# Side-chain swaps in a nanobody against a bacterial response regulator

The target, a bacterial response regulator or one domain of it: MAHILVIDDEPLVRELLKALLESAGHQVTVAADGDAGIAEYRRRPADLVLTDLIMPGKEGIETIRELVQGYPGIKIIAISGGGRLDPHGYLGLAHKLGAARTLAKPFERRELLDTVAELLAE

The starting nanobody (VHH): EVQLVESGGGLVQTGDSLRLSCAASGSVDNIYLMAWFRQAPGKQRELVARVLNDGSTKYADFAKVRFTISRDTAKQTVYLQMSSLRPEDTAVYYCAVADLMYGYWGQGTQVTVSS

A model of the two together, with the target as the first chain:
Amino acid sequence: MAHILVIDDEPLVRELLKALLESAGHQVTVAADGDAGIAEYRRRPADLVLTDLIMPGKEGIETIRELVQGYPGIKIIAISGGGRLDPHGYLGLAHKLGAARTLAKPFERRELLDTVAELLAE
Amino acid sequence: EVQLVESGGGLVQTGDSLRLSCAASGSVDNIYLMAWFRQAPGKQRELVARVLNDGSTKYADFAKVRFTISRDTAKQTVYLQMSSLRPEDTAVYYCAVADLMYGYWGQGTQVTVSS
């Protein structure tokens, strides 16, 4: 059981992800954008960060870069944003910048929970 | 794809009750979460309550005593029973539903509570 920080600009998606991760016994904190997420991590470091790649303000790619630079060994799962963007292209860049795992929408509840468990066990 | 039809808003007096209703249609078999949010003028949209497909609920602190969320899974309809309404409850109330990846929002219904 771990502390997970969820960064997503959509309040409904934050509630969904929080509910899913709490159902697996994790403690969840949330942030509405990359800047808020980085500030929250600094205040209370999480065992794992789950971040959306497409957000207003500081985008998910910039958020990943800053977190990895500031916190070596940080565990990040990047989720591709919705819309027309090529999830493979953005997920590939997130991985190169230091996201340990990537998830492309749509994904199943099991896929999310398994990815979190695998990364936490490393 | 999910479509939401909201009803039940309106103008009421302090102390009154209202029941909001929101019916989901379309690709509704995978809805995991149904919720009500509200947005008062000049404020951010905030969670009022949500209910999961297993029936479990969560309420914002301001809602815990006076509001009740419920879900009719057969009709894919979510309700918000509001009692002892106060002027600070004045807001646009949004129905929201989510499957595992995507969220859907209603158009919002105005609730206005006069002194």
């Amino acid at each position: 059981m771990a502390h997970i920080l969820v960064i997503d600009d959509e309040p409904l998606v934050r509630e969904l992800l929080k509910a899913l991760l709490e159902s697996a016994g994790h403690q969840v904190t949330v942030a509405a954008d990359g800047d808020a997420g980085i500030a929250e991590y600094r205040r209370r470091p999480a065992d794992l960060v789950l971040t959306d790649l497409i957000m207003p303000g500081k985008e998910g790619i910039e958020t990943i870069r800053e977190l990895v630079q500031g916190y070596p060994g940080i565990k990040i799962i990047a989720i591709s944003g919705g819309g027309r963007l090529d999830p493979h292209g953005y997920l590939g860049l997130a991985h190169k910048l230091g996201a340990a795992r990537t998830l492309a929408k749509p994904f199943e509840r099991r896929e999310l929970l398994d990815t979190v468990a695998e990364l936490l066990a490393e | 794809e999910v479509q939401l039809v909201e009803s039940g808003g309106g103008l009421v007096q302090t102390g009154d009750s209202l029941r909001l209703s929101c019916a989901a249609s379309g690709s509704v078999d995978n809805i995991y979460l149904m919720a009500w949010f509200r947005q008062a003028p000049g404020k951010q949209r905030e969670l009022v309550a949500r209910v999961l497909n297993d029936g479990s609920t969560k309420y914002a602190d301001f809602a815990k005593v006076r509001f009740t969320i419920s879900r009719d899974t057969a009709k894919q309809t979510v309700y918000l029973q509001m009692s002892s309404l106060r002027p600070e409850d004045t807001a646009v109330y949004y129905c929201a539903v989510a499957d595992l990846m995507y969220g859907y929002w209603g158009q919002g219904t105005q609730v206005t509570v006069s002194s």

The site combines a target helix bearing P11, L12, E15, L16, A19 and L20 with a neighbouring stretch from K105 to R109. Much of it is hydrophobic, with charged residues alongside. The nanobody meets it with all three binding loops (CDR1, CDR2 and CDR3) and with framework residues F37, L47 and W105. Numbering is sequential along each chain and follows no antibody scheme.

All structures and changes in binding here come from computation, not experiment. Each design applies swaps to the template, the best nanobody so far.

## Design 1: R50G + Y102F

Binder R50 in CDR2 grazes target E15 and A19, and Y102 in CDR3 grazes target P106. The swaps are predicted to diminish binding sharply, and no reliable complex emerges. Losing a positive charge near acidic E15 may be responsible, though the tyrosine hydroxyl goes too.

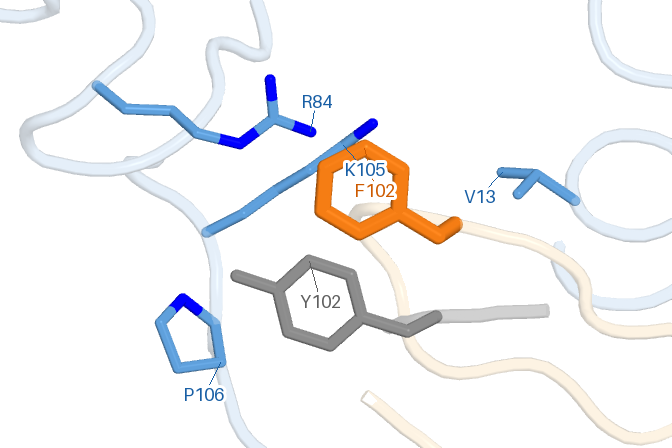
Y102F, with the old side chain gray, the new one orange, and target V13, R84, K105 and P106 blue. The close-ups each come from a single predicted structure, whose polar contacts are dashed; the description keeps to bonds found in a majority of the models.

## Design 2: Y32N + M101F

Y32 in CDR1 rests on target L16 and L20, and M101 in CDR3 on target P106. The design scores about level with the template. N32 keeps only L16, while F101 spreads over target K105, P106 and F107, so a loss and a gain may cancel.

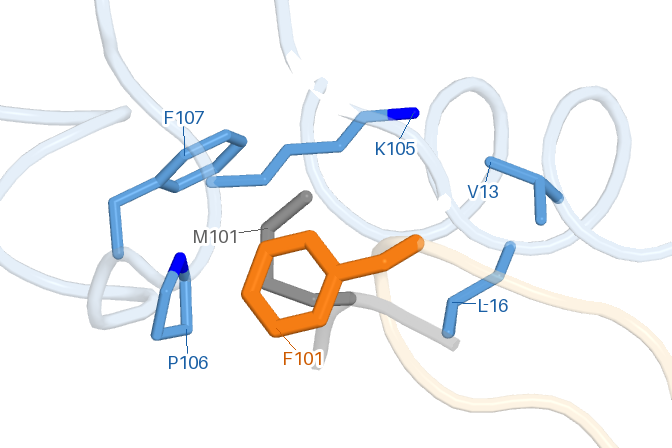
M101F beside target V13, L16, K105, P106 and F107.

## Design 3: R50K + A98V + D99P + L100Q

R50 lies near target E15. In CDR3, A98 meets target L12 and L16, D99 skims L16, and L100 contacts L20, E108 and R109. The predicted effect is negative. K50 forms a salt bridge to E15 as binder K58 loses its own, and Q100 gives up the leucine's contacts, probably because an amide suits that hydrophobic patch poorly.

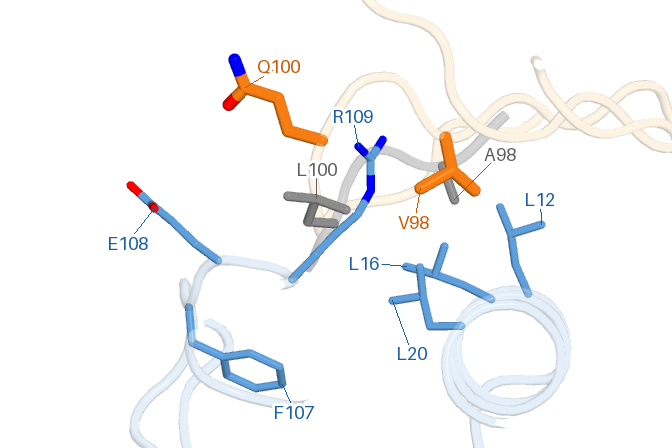
L100Q and A98V with target L12, L16, L20, E108 and R109.

## Design 4: R50E + L52E

R50 brushes target E15, and its CDR2 neighbour L52 sits against target A19. This design scores far below the template and cannot be placed with confidence. Two new carboxylates near E15 would plausibly repel it.

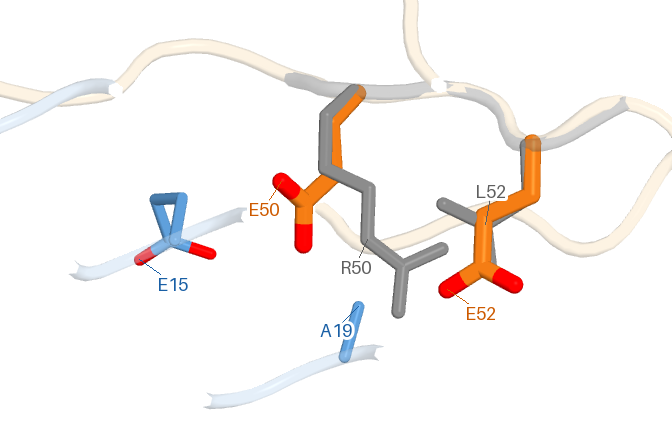
L52E and R50E laid onto the template's pose, near target E15 and A19.

## Design 5: L52Q + D99W + Y102T + G103E

L52 contacts target A19, while D99, Y102 and G103 lightly touch target L16, P106 and L12, respectively. Together the swaps are predicted to diminish binding. W99 and T102 find no stable partner. E103 hydrogen-bonds to the L12 backbone but brings its charge close to target E10, which may offset the gain. Binder L100 also loses target L20 and R109.

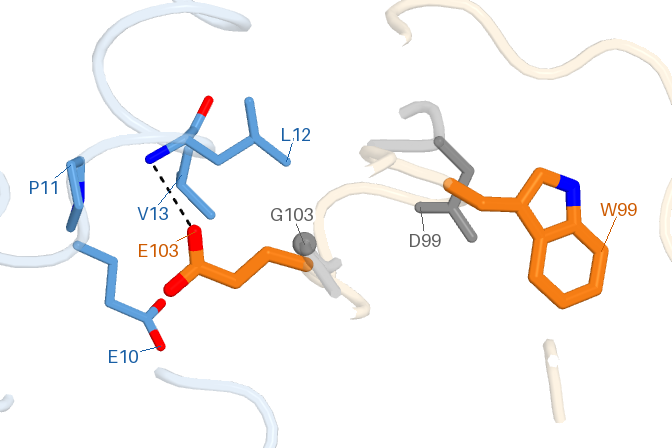
G103E and D99W with target E10, P11, L12 and V13.

## Design 6: K58Q + A96M + V97Y + L100V

K58 in CDR2 pairs with target E15. In CDR3, A96 sits against target L12, V97 grazes it, and L100 reaches target L20, E108 and R109. The predicted effect is strongly negative, leaving no trustworthy pose. Crowding at L12 is one of several possible causes.

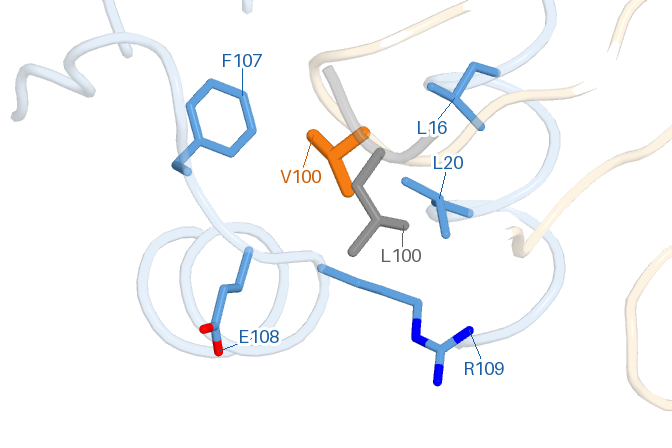
L100V with target L16, L20, F107, E108 and R109.

## Design 7: L33I + R50K

L33 in CDR1 leans on target E15, which R50 only brushes. The pair scores far below the template. I33 shifts to target L12 and L16, and K50 again bridges to E15 in place of binder K58. These modest changes do not explain so large a drop.

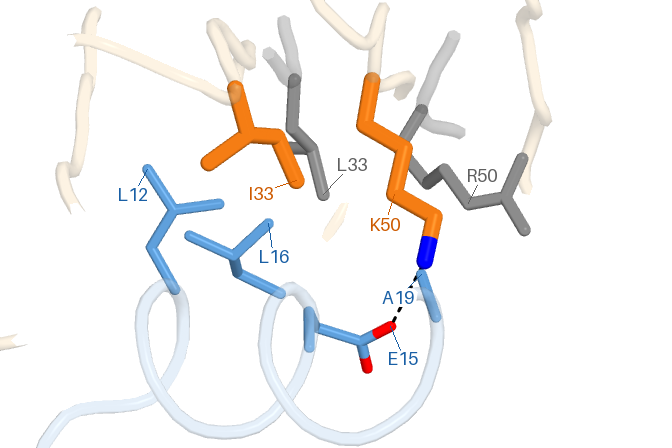
L33I and R50K beside target L12, E15, L16 and A19.

## Design 8: L33Q + A98G

L33 touches target E15, and A98 lies against target L12 and L16. The swaps are predicted to diminish binding greatly, and the pose becomes uncertain. Both reduce the nonpolar surface facing the helix, but their effects cannot be separated.

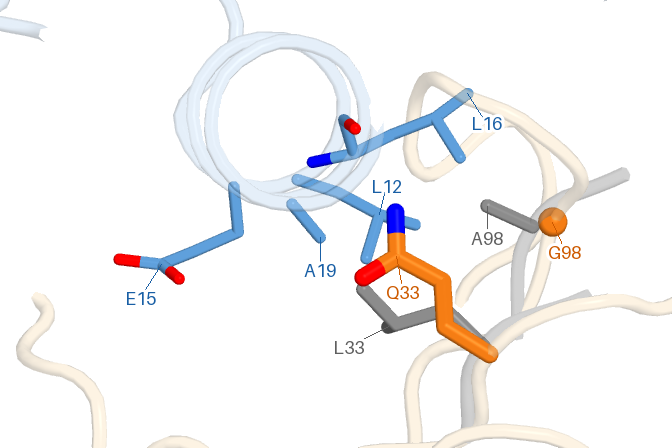
L33Q and A98G laid onto the template's pose, with target L12, E15, L16 and A19.

## Design 9: L52V + A96V

L52 covers target A19, and A96 abuts target L12. The predicted effect is strongly negative, with no dependable complex. A branched valine may be too wide at 96, too short at 52, or both.

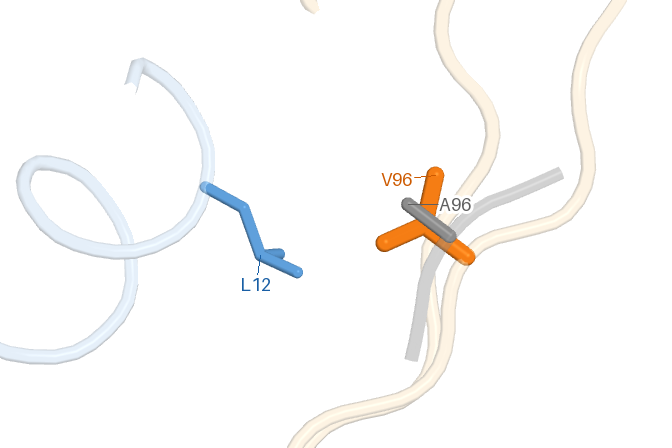
A96V next to target L12.

## Design 10: K58N + A96M + D99E + Y102S

K58 bridges to target E15 and A96 contacts target L12, while D99 and Y102 hardly reach the surface. The design scores far below the template and has no convincing pose. A96 has now been enlarged in three steep losses, which suggests tight space, although other swaps always accompany it.

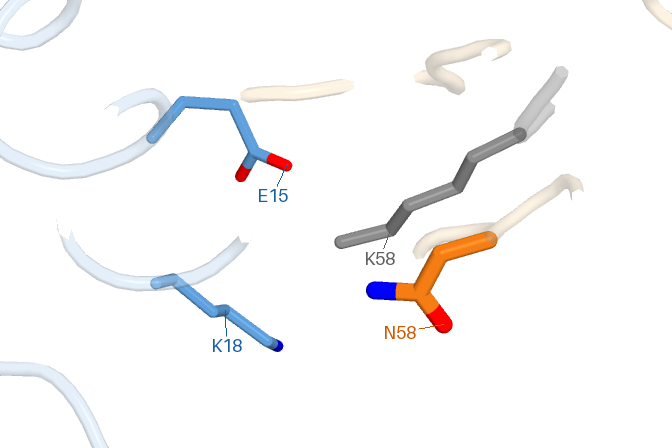
K58N near target E15 and K18.

## Design 11: Y32L + A98F

Y32 lies on target L16 and L20, and A98 on target L12 and L16. These swaps are predicted to diminish binding severely. No reliable structure shows why, but a phenyl ring may not fit where a methyl group meets the helix.

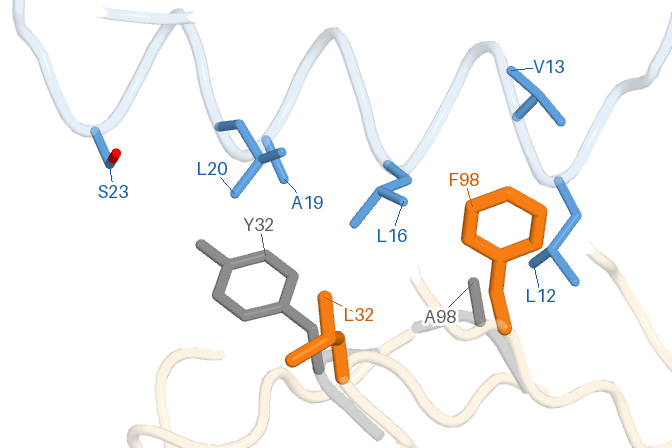
A98F and Y32L with target L12, V13, L16, A19, L20 and S23.

## Design 12: L33P + L100K + M101V + Y104L

L33 contacts target E15, L100 target L20, E108 and R109, and M101 target P106. Y104 in CDR3 skims target L12. The predicted effect is large and negative, and the nanobody finds no clear placement. Proline may distort CDR1, and K100 would put a charge near both hydrophobic L20 and positive R109.

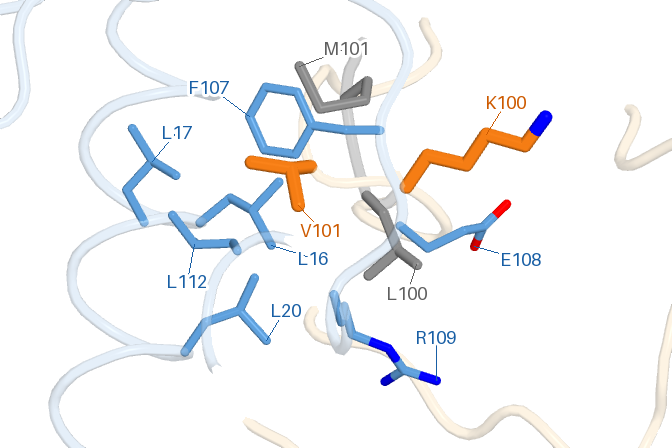
M101V and L100K with target L16, L17, L20, F107 and R109.

## Design 13: Y32L + L33I + N53D + G103A

Y32 covers target L16 and L20, L33 meets target E15, N53 in CDR2 has no stable partner, and G103 grazes target L12. The design scores above the template and replaces it.

D53 forms a salt bridge with target R109, I33 spans target L12, E15 and L16, L32 keeps L16, and A103 reaches target E10. Binder R50 also gains a bridge to E15. The new charge pairs plausibly help, though no swap is isolated. Y32L and L33I both appeared in earlier losses, so a poor combination does not rule out its members.

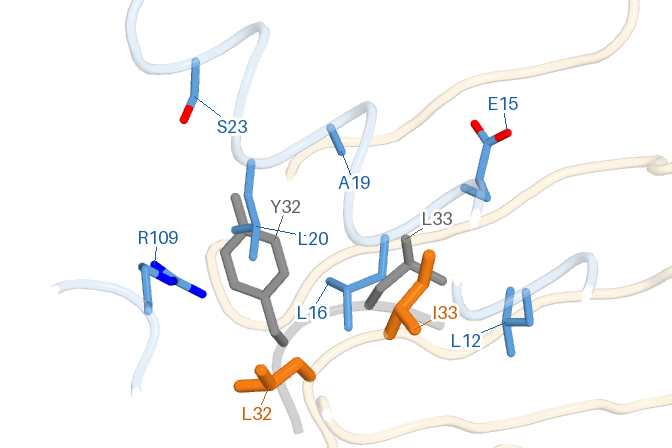
L33I and Y32L with target L12, E15, L16, L20 and R109.

## Design 14: D99N + M101N

D99 skims target V13 and L16. M101 contacts target K105 and P106, with a backbone hydrogen bond to K105. The pair is predicted to boost binding and is carried forward. N101 keeps P106 and hydrogen-bonds to the backbone of target F107, and binder L100 gains target L20. The new bond may seat CDR3 better, although removing the charge at 99 could also contribute.

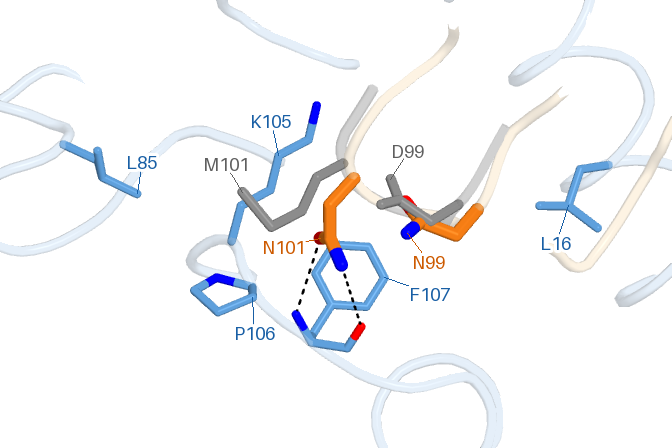
M101N and D99N with target L16, K105, P106 and F107.

## Design 15: R50Q + D53I + N99F + A103F

In this template, R50 only brushes target E15 and A19, D53 pairs with target R109, N99 skims the helix, and A103 touches target E10. The design scores far lower, without a credible pose. Removing two charges that complement the target is a likely cost, and the rings may add crowding.

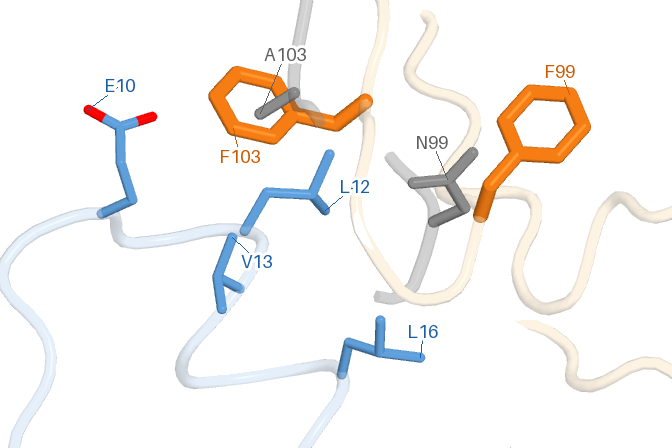
A103F and N99F beside target E10, L12, V13 and L16.

## Design 16: L52V + N99F + L100G + A103F

L100 nestles among target L16, L17, L20, F107, E108 and R109. L52 meets target A19, N99 skims the helix, and A103 meets target E10. The predicted effect is strongly negative. F103 adds target V13, but G100 retains only glancing contacts and binder N101 loses its hydrogen bond. Vacating the leucine's pocket probably accounts for much of the loss.

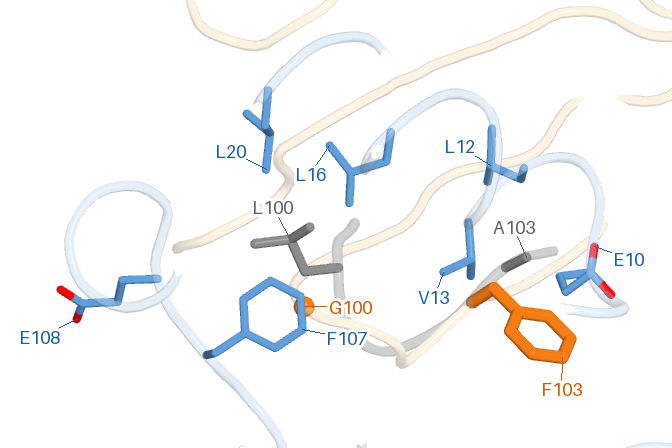
L100G and A103F with target E10, V13, L16, L20 and F107.

## Design 17: L32R + A98L

L32 rests on target L16, and A98 on target L12. The swaps are predicted to diminish binding. R32 hydrogen-bonds to the target F107 backbone and L98 adds L16, yet binder I33 and A35 lose L12, and L52 loses target A19. The larger side chains may push their neighbours off the helix.

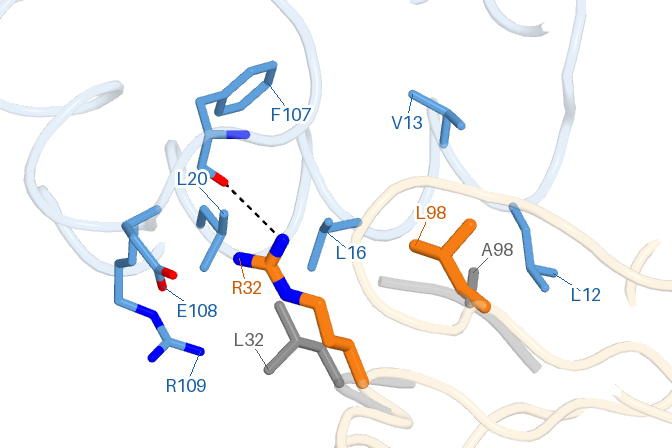
L32R and A98L with target L12, L16, L20 and F107.

## Design 18: L52Y + L100M

L52 touches target A19, and L100 fills the pocket between the target's helix and F107 to R109. The predicted effect is roughly neutral, so the template stays. Y52 hydrogen-bonds to target E15 and M100 keeps target L17 and L20, but binder D53 and K58 lose their salt bridges. The gains and losses may balance.

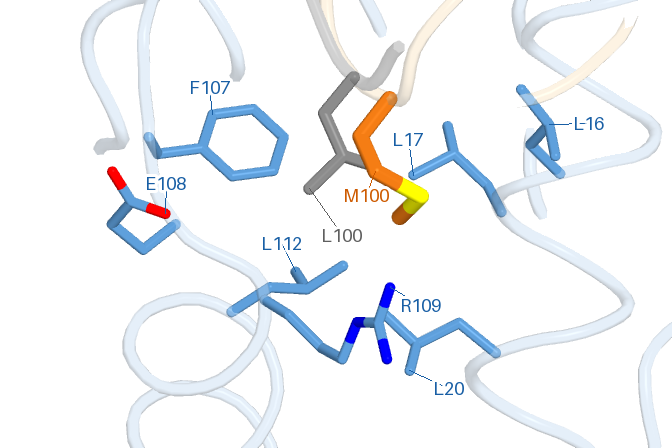
L100M among target L16, L17, L20, F107, R109 and L112.

## Design 19: K58G + A98G

K58 forms a salt bridge with target E15, and A98 contacts target L12. The design scores above the template, and both swaps are kept. The glycines make little or no contact, but binder A96 and A103 now settle against L12 while A35 leaves it. Trimming position 98 may let CDR3 sit closer. A98G was also part of a steep loss in design 8, so any benefit may depend on its surroundings.

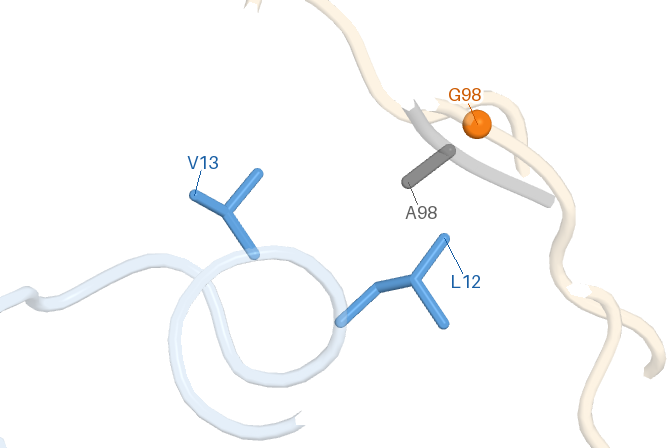
A98G beside target L12 and V13.

## The final nanobody

Design 19 is the best overall and scores far above the start. It carries Y32L + L33I + N53D + K58G + A98G + D99N + M101N + G103A, and its interface is modelled with confidence.

Its sequence: EVQLVESGGGLVQTGDSLRLSCAASGSVDNILIMAWFRQAPGKQRELVARVLDDGSTGYADFAKVRFTISRDTAKQTVYLQMSSLRPEDTAVYYCAVGNLNYAYWGQGTQVTVSS

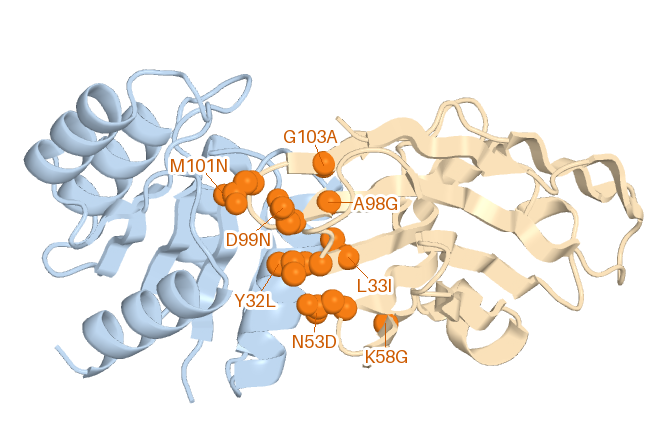
The final complex, with the target pale blue, the binder pale orange, and side chains that differ from the start as orange spheres.

## What this target wants

The predictions favor nonpolar cover for the target helix, supplied by binder L32, I33, F37 and L52, plus a long hydrophobic side chain at 100, where leucine fits and methionine appears tolerated. Around this core they favor complementary polar groups: binder R50 against target E15, D53 against target R109, N101 against the target F107 backbone, and W105 against target E10. The binder's K58 salt bridge appears dispensable in the final setting.

Near target L12, the predictions favor alanine or glycine at binder positions 96, 98 and 103. They argue against bulk there, against short or polar side chains at 100, against replacing R50, and against acids facing target E10 or E15. Since every design combines swaps, each of these preferences is an inference from recurring patterns.